Side-chain swaps in a minibinder against a response regulatory domain

The target is a response regulatory domain-containing protein from the Terrabacteria group.

Target sequence: MSNKSILLIEYEANMREVLYISLTEIGGWKVTLADSIQKGIDLFMAIRPNAILLDTSTPETDALIFIEQLKQYSISQCIPILLITARASWFTPKELQQMGFAGAITKPFNPSTLPTQLSQLLGWSNNHVDH

Starting binder sequence: PTKAERKAIADDLEERTVALIQLMRALRRHFGDTPRSIRIRRRLARRLRRALAAFGEFTEDMALYEEFYRDLQELEAQVQ

Here is the predicted structure of the unmutated complex.
């Protein structure tokens, strides 16, 4: 049984629901939703998740500033940030780590296998989900 | 919007449409037609129909639109 929790930052309602359902129903994790990076920062201070999943497609005007704030909080609390991006293949895992991210999921992703992908990137032991 | 902007919108809508289709199929595969699975998939079908309508408005790929529409009809029939 997993006690892990994820803070999901995704502004687009359809993708947010797809990710939420995949991670909760198939992955069995607790997921808290934010529809902007700034709302994600506010929630991070309150809930202290085990990981942050951030879709980089946000239309937020000050996105770079907010992402940098999120990285500082992540470092101070030792909470990893995973990216969801169409451009994950443009960066190596080493480059992502140097940028302050634990890894990335490339779009398009498969909702059936997404939880396994996340477990592998985060080093979470998930012997109860084998899909 | 410019032609490049329309293409970007269409690409984004395609991505959402594929994600919805794949999730609905994954839920049926993992959980079958339990009442919970049916309720979730009905809600997703409504989202999928709206996303596909928008995709049809912006896309120039009508063969792909027709393929997605057949997927939608199948998925809607499953949650009747």

Every structure and outcome here is a computed prediction, with no laboratory measurement of affinity behind it.

With the starting binder as the template, what does Glu15→Asp/Leu23→Val do? Both residues lie in the binder's first helix. Glu15 touches the target's Met15 and forms a salt bridge with its Lys107, while Leu23 rests against target Val18, Ile21, Ser22 and Pro111.

Result: Predicted binding is greatly reduced, and the mutant has no reliable placement on the target. Each swap keeps the chemistry but shortens the side chain, so lost reach is a plausible cause.

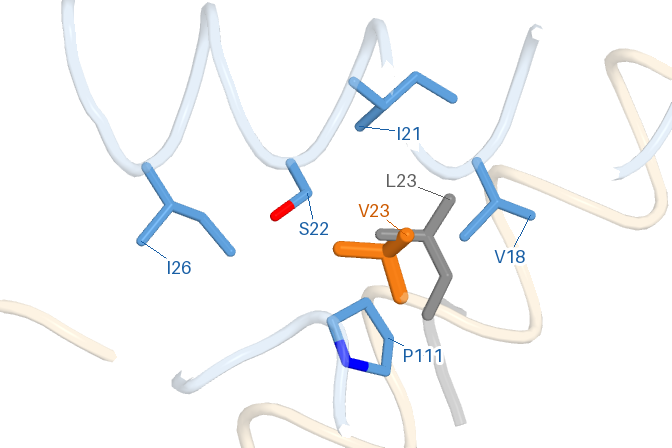
Leu23→Val beside target Val18, Ile21, Ser22 and Pro111, with the old side chain gray, the new one orange and target residues blue. Only one of the repeated predictions is pictured each time, with dashes for its possible hydrogen bonds; the text follows the consensus of the predictions, so the two can differ.

How does Glu15→His/Ala19→Asn fare? Binder Glu15 pairs with target Lys107, and Ala19, one helical turn along, lies against target Met15 and Val18.

Result: The mutant scores far below the template, and its docking is uncertain. A polar amide may be a poor fit on that greasy patch, though the histidine could equally be responsible.

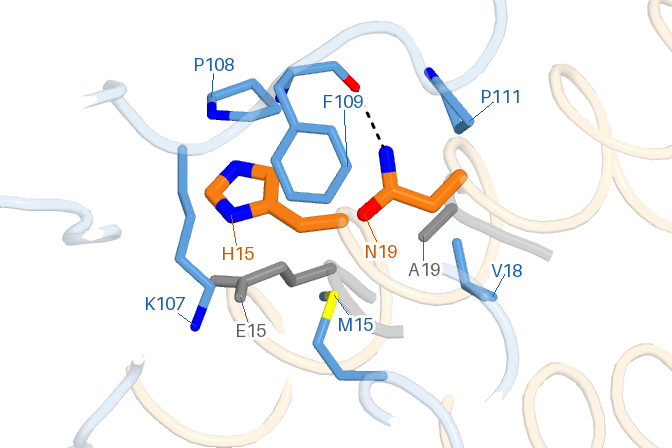
Ala19→Asn and Glu15→His with target Met15, Val18, Lys107 and Pro111.

What follows from His30→Arg/Arg43→Lys? Binder His30, late in the first helix, touches target Ile26 and hydrogen-bonds to Ser112. Arg43, in the second helix, forms a salt bridge with target Glu17.

Result: Predicted binding is improved, and this mutant becomes the template. Arg30 gives up the hydrogen bond but keeps Ile26 and reaches Asp130 in the target's tail. Lys43 retains the salt bridge and also lies against Glu17, while binder Leu20 loses touch with target Asn14. Long, flexible cations may suit these acidic surroundings, but neither swap can be credited alone.

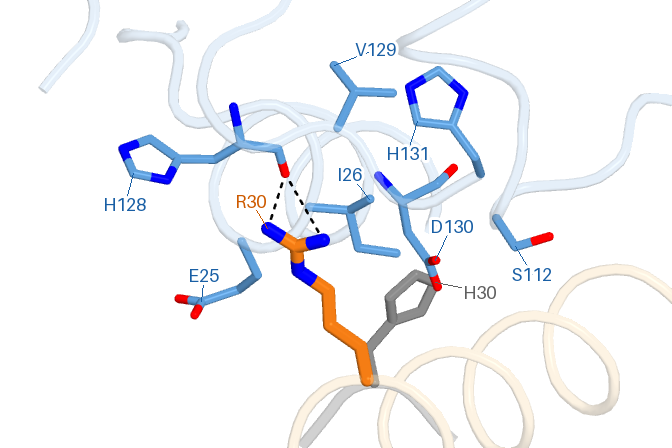
His30→Arg with target Glu25, Ile26, Ser112 and Asp130.

What about larger side chains, as in Leu23→Phe/Ala26→Met? Binder Leu23 sits among target Val18, Ile21, Ser22 and Pro111, and Ala26 meets target Ser112.

Result: The predicted loss is large, and no dependable complex emerges. The added bulk may hold the first helix away from the target. With the valine mutant, this suggests that position 23 is particular about size, although both changes came with a second swap.

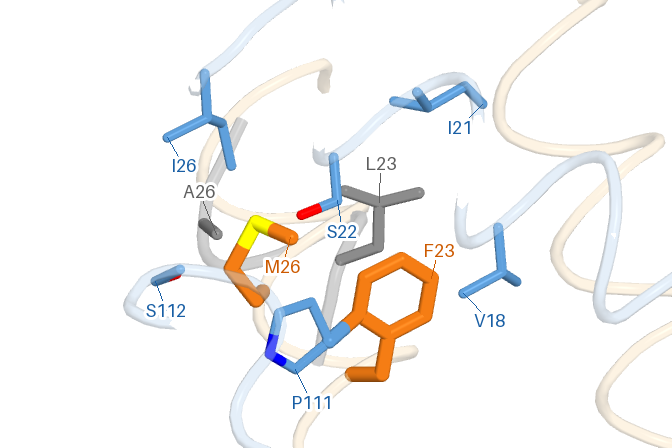
Leu23→Phe and Ala26→Met with target Val18, Ile21, Pro111 and Ser112.

How does the binder respond to Arg30→Ile/Arg36→Asn? Its Arg30 contacts target Ile26 and Asp130, and Arg36, early in the second helix, makes a salt bridge to target Glu25.

Result: Predicted binding is much weaker, with no trustworthy pose. Removing two long cations near acidic target residues may be the cause, but there are no new contacts to check this against.

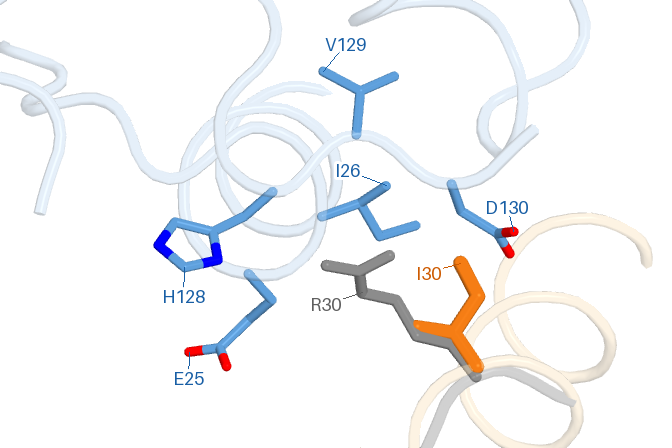
Arg30→Ile laid onto the template's pose, near target Glu25, Ile26 and Asp130.

What happens with Arg36→His/Ile40→Asn? Binder Arg36 pairs with target Glu25, and Ile40, a turn further along, leans on both Glu25 and Ile21.

Result: Predicted binding is essentially unchanged, and the template stays. His36 touches Glu25 and hydrogen-bonds to it, while Asn40 only grazes its two neighbors. A few contacts shift elsewhere. The hydrogen bond apparently can stand in for the salt bridge, and close packing at position 40 seems dispensable in this combination.

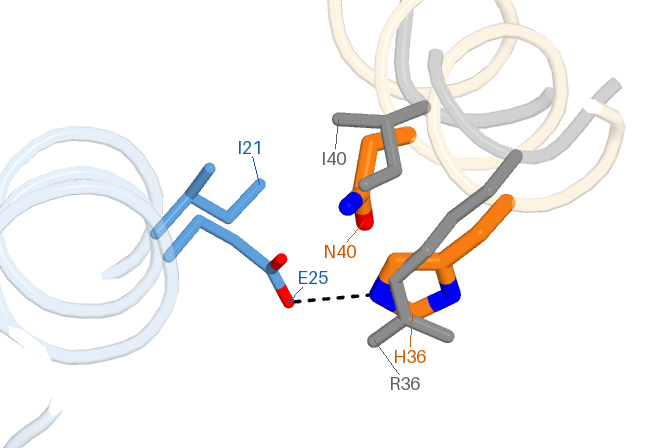
Ile40→Asn and Arg36→His with target Ile21 and Glu25.

What is the effect of Arg30→Phe/Arg47→Glu? Binder Arg30 lies against target Ile26 and Asp130. Arg47, in the second helix, hydrogen-bonds to target Asn14 and forms a salt bridge with Glu17.

Result: The pair is predicted to be strongly deleterious, and the binder's position becomes uncertain. In the template's pose, Glu47 would face the like charge of Glu17. Repulsion is a reasonable inference, though the aromatic ring at position 30 may contribute.

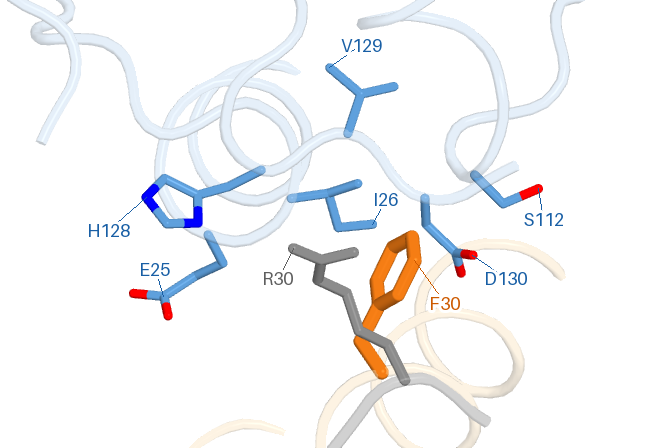
Arg30→Phe laid onto the template's pose, near target Ile26, Ser112 and Asp130.

Where does Arg36→Phe/Lys43→Arg lead? These two binder residues form salt bridges with target Glu25 and Glu17 respectively, and the second swap restores the starting residue.

Result: This mutant scores far below the template and is modelled in a different pose. Phe36 contacts target Glu95, Gln98 and Met99, while Arg43 pairs with Glu95 and hydrogen-bonds to the backbone of Trp90. Arg43 suited the original site in the starting binder, so suspicion falls on phenylalanine, which offers Glu25 no polar partner.

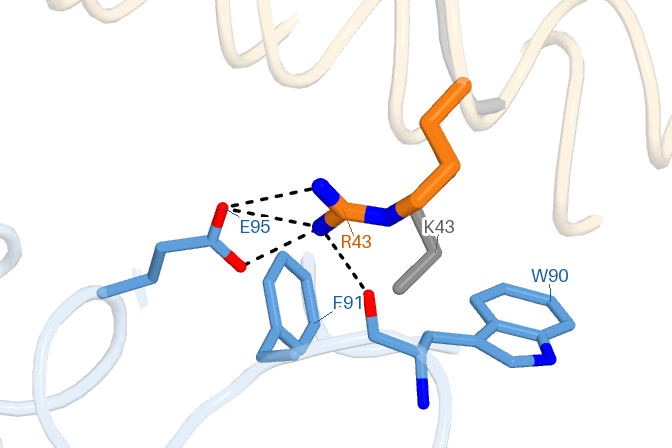
Lys43→Arg, with the old binder laid onto the new pose, near target Trp90, Phe91 and Glu95.

What do two leucines do, in Arg29→Leu/Lys43→Leu? Binder Arg29, in the first helix, only brushes target Ser112, whereas Lys43 is paired with target Glu17.

Result: Predicted binding is sharply reduced. Leu29 makes no lasting contact, Leu43 hardly reaches Glu17, and binder Arg47 loses its hydrogen bond to target Asn14. The missing salt bridge is the most evident explanation, although Arg29 may matter more than its light contact suggests.

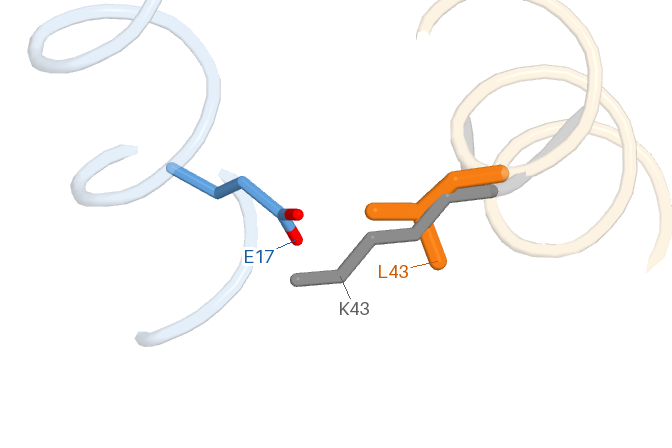
Lys43→Leu beside target Glu17.

How does Glu15→Arg/Ala51→Gln compare? Binder Glu15 contacts target Met15 and Lys107, and Ala51, in the second helix, just skims target Asn14.

Result: There is a large predicted loss. Arg15 lies against target Pro108 instead, binder Ala19 leaves target Met15 and Val18, and Gln51 remains marginal. A positive charge near Lys107 may displace this end of the helix, and new contacts from binder Leu27 and Arg47 evidently do not compensate.

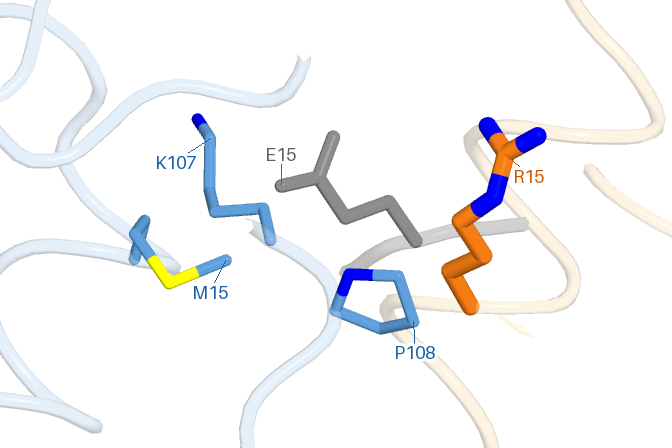
Glu15→Arg with target Met15, Lys107 and Pro108.

What comes of Ala19→Phe/Arg29→Asn? Binder Ala19 sits on target Met15 and Val18, and Arg29 has only a glancing contact with target Ser112.

Result: Predicted binding is far weaker. Phe19 reaches target Val18, Phe109 and Pro111, while Asn29 holds no steady contact. Elsewhere, binder Leu27 moves from target Ile21 to Glu25, and binder Glu15 and Lys43 each lose some packing. The ring may gain its neighbors by disturbing the wider fit, though this is also another mutant lacking Arg29.

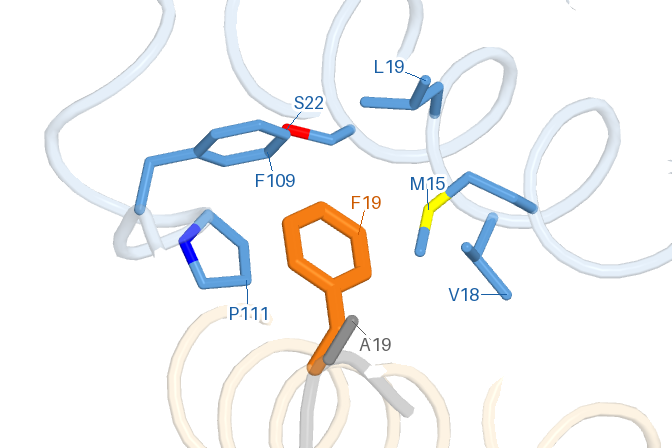
Ala19→Phe with target Met15, Val18, Phe109 and Pro111.

What should we expect from Arg36→Lys/Ala51→Arg? Binder Arg36 has its salt bridge to target Glu25, and Ala51 is barely within reach of target Asn14.

Result: The mutant scores far below the template and cannot be placed with confidence. Lysine keeps the charge and histidine was tolerated here, so the known contacts do not explain this. Either lysine's geometry or the bulk at position 51 could be involved.

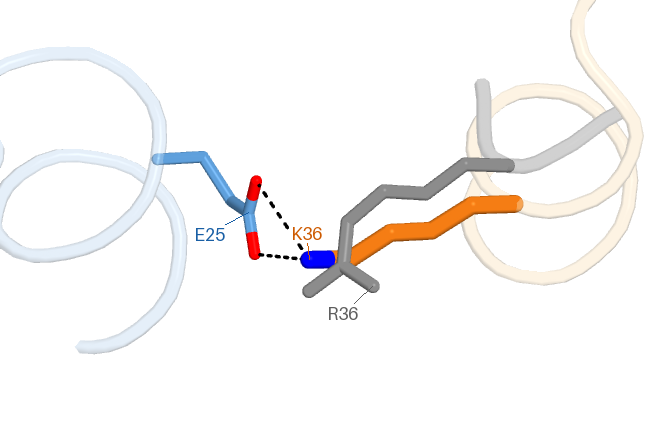
Arg36→Lys beside target Glu25.

What does Arg16→Glu/Arg30→Ile bring? Binder Arg16, in the first helix, forms a salt bridge with target Glu12, and Arg30 touches target Ile26 and Asp130.

Result: These swaps are predicted to be highly deleterious. Glu16 touches target Glu12 and Met15, bringing two negative charges together, and the neighboring binder Glu15 loses its bridge to Lys107. Ile30 keeps only Ile26. Repulsion probably contributes, but isoleucine also appeared in an earlier losing pair.

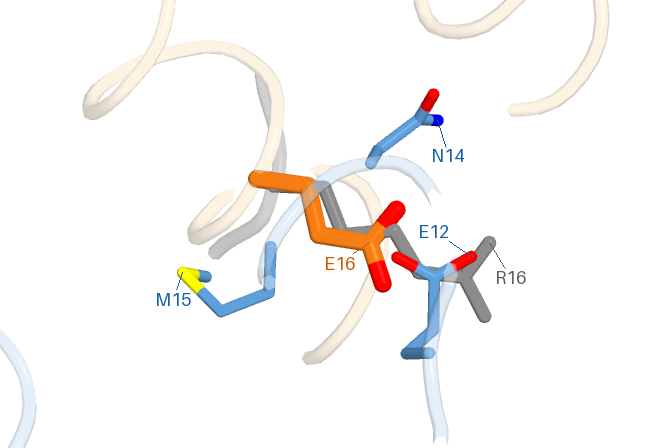
Arg16→Glu with target Glu12, Asn14 and Met15.

And Glu15→Arg/Arg30→His? Binder Glu15 pairs with target Lys107, and Arg30, which here returns to its starting identity, contacts target Ile26 and Asp130.

Result: Predicted binding is greatly reduced. His30 touches Ile26 alone, Arg15 again turns to Pro108, and binder Ala19 again parts from target Met15 and Val18. The same rearrangement with two different companion swaps suggests that arginine is poorly suited to position 15.

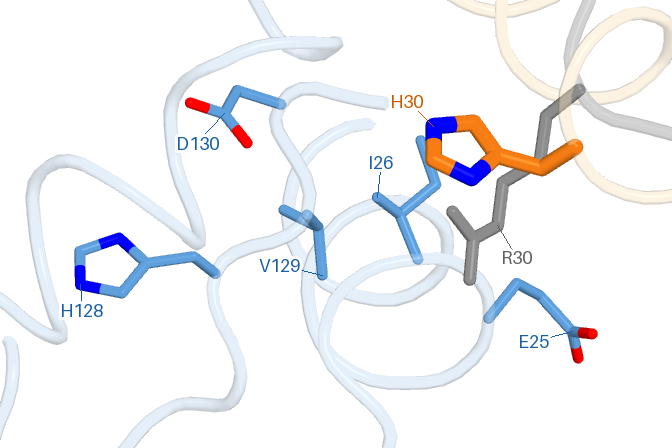
Arg30→His with target Glu25, Ile26 and Asp130.

What happens when Phe31→Leu/Arg36→Glu changes two partners of target Glu25? Binder Phe31, at the end of the first helix, rests against it, and Arg36 supplies its salt bridge.

Result: The mutant scores below the template. Leu31 scarcely touches Glu25, and Glu36 puts a like charge beside it. Farther away, binder Glu15 shifts from Lys107 to Pro108. Thinner packing and repulsion could both account for the predicted loss.

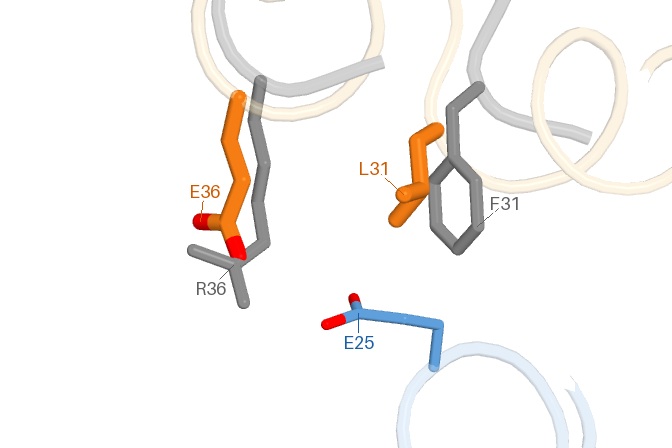
Phe31→Leu and Arg36→Glu around target Glu25.

How do earlier swaps behave when recombined as Glu15→Asp/Lys43→Leu? Binder Glu15 bridges to target Lys107, and Lys43 to target Glu17.

Result: Predicted binding is much weaker. Asp15 pairs with target Arg87 instead, and Leu43 finds no stable partner. Both original salt bridges are gone, and the new one apparently does not make up for the changes.

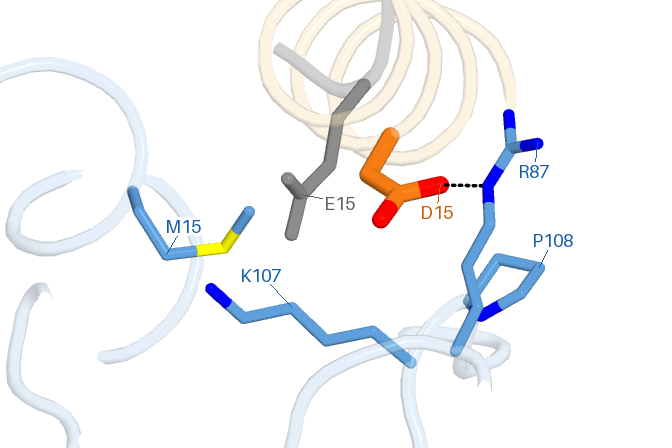
Glu15→Asp with target Met15, Arg87 and Lys107.

What do two methionines do, in Glu15→Met/Leu20→Met? Binder Glu15 touches target Met15 and is paired with Lys107, while Leu20, also in the first helix, rests on target Val18.

Result: There is a predicted gain, and this mutant becomes the template. The binder's Met15 lies against target Lys107, Met20 contacts target Asn14, and binder Ala19 loses its contacts with target Met15 and Val18. So neither the Lys107 salt bridge nor those Ala19 contacts are essential. Methionine may follow lysine's hydrocarbon stem better than the shorter Asp and His or the positive Arg, but the benefit could also come from Met20.

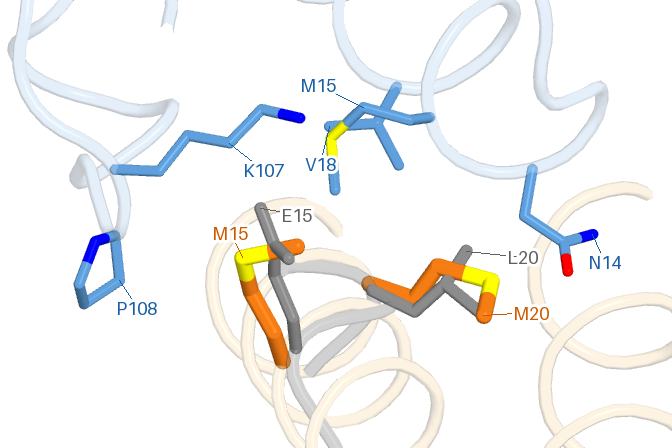
Glu15→Met and Leu20→Met with target Asn14, Met15, Val18 and Lys107.

What does Arg30→Lys/Ile40→Glu do? In this template, binder Arg30 touches only target Ile26, and Ile40 lies on target Ile21 and Glu25.

Result: Predicted binding is reduced. Lys30 hydrogen-bonds to the backbone of Ile26, while Glu40 sits close to both target Glu17 and Glu25. Since neutral asparagine was tolerated at position 40, the added negative charge is the likelier cause, though lysine is not tested alone.

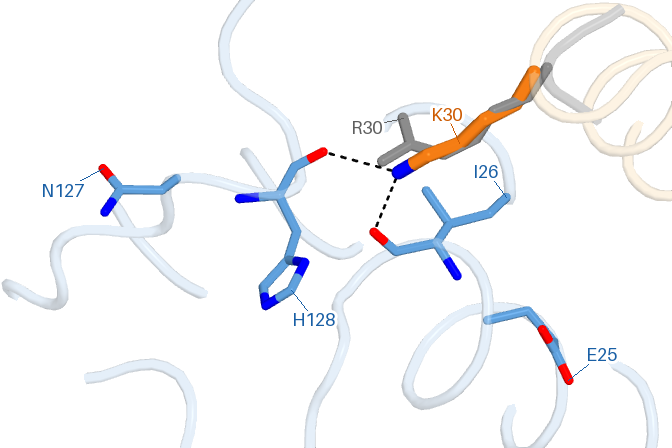
Arg30→Lys with target Glu25, Ile26, Asn127 and His128.

The best design overall carries Glu15→Met/Leu20→Met/His30→Arg/Arg43→Lys. It scores far above the starting binder, and its interface is modelled with confidence.

Final binder sequence: PTKAERKAIADDLEMRTVAMIQLMRALRRRFGDTPRSIRIRRKLARRLRRALAAFGEFTEDMALYEEFYRDLQELEAQVQ

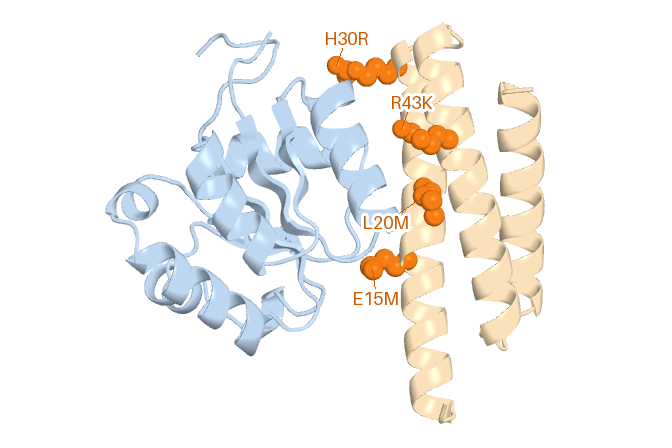
The whole final complex, with the target pale blue, the binder pale orange and the side chains that differ from the start as orange spheres.

What, then, does this target want from a binder? Because swaps came in pairs, each preference is an inference. The predictions favor a nonpolar center, with binder Leu23 among target Val18, Ile21, Ser22 and Pro111, and with Leu27 and Leu44 on Ile21. Alanine is the best-supported choice at binder positions 19, 26 and 51, where larger residues appear only in mutants with large predicted losses.

Around that center, the predictions favor positive or hydrogen-bonding partners for the target's glutamates: Arg16 for Glu12, Lys43 and Arg47 for Glu17, and Arg36 for Glu25, where histidine is also tolerated and Phe31 adds packing. They favor Arg30 against target Ile26, and the methionine pair at binder positions 15 and 20 against target Lys107 and Asn14.

The predictions count against acidic residues at binder positions 16, 36, 40 and 47, arginine or aspartate at 15, leucine at 43, and resizing Leu23. Arg29 is also safer kept, despite its slight contact.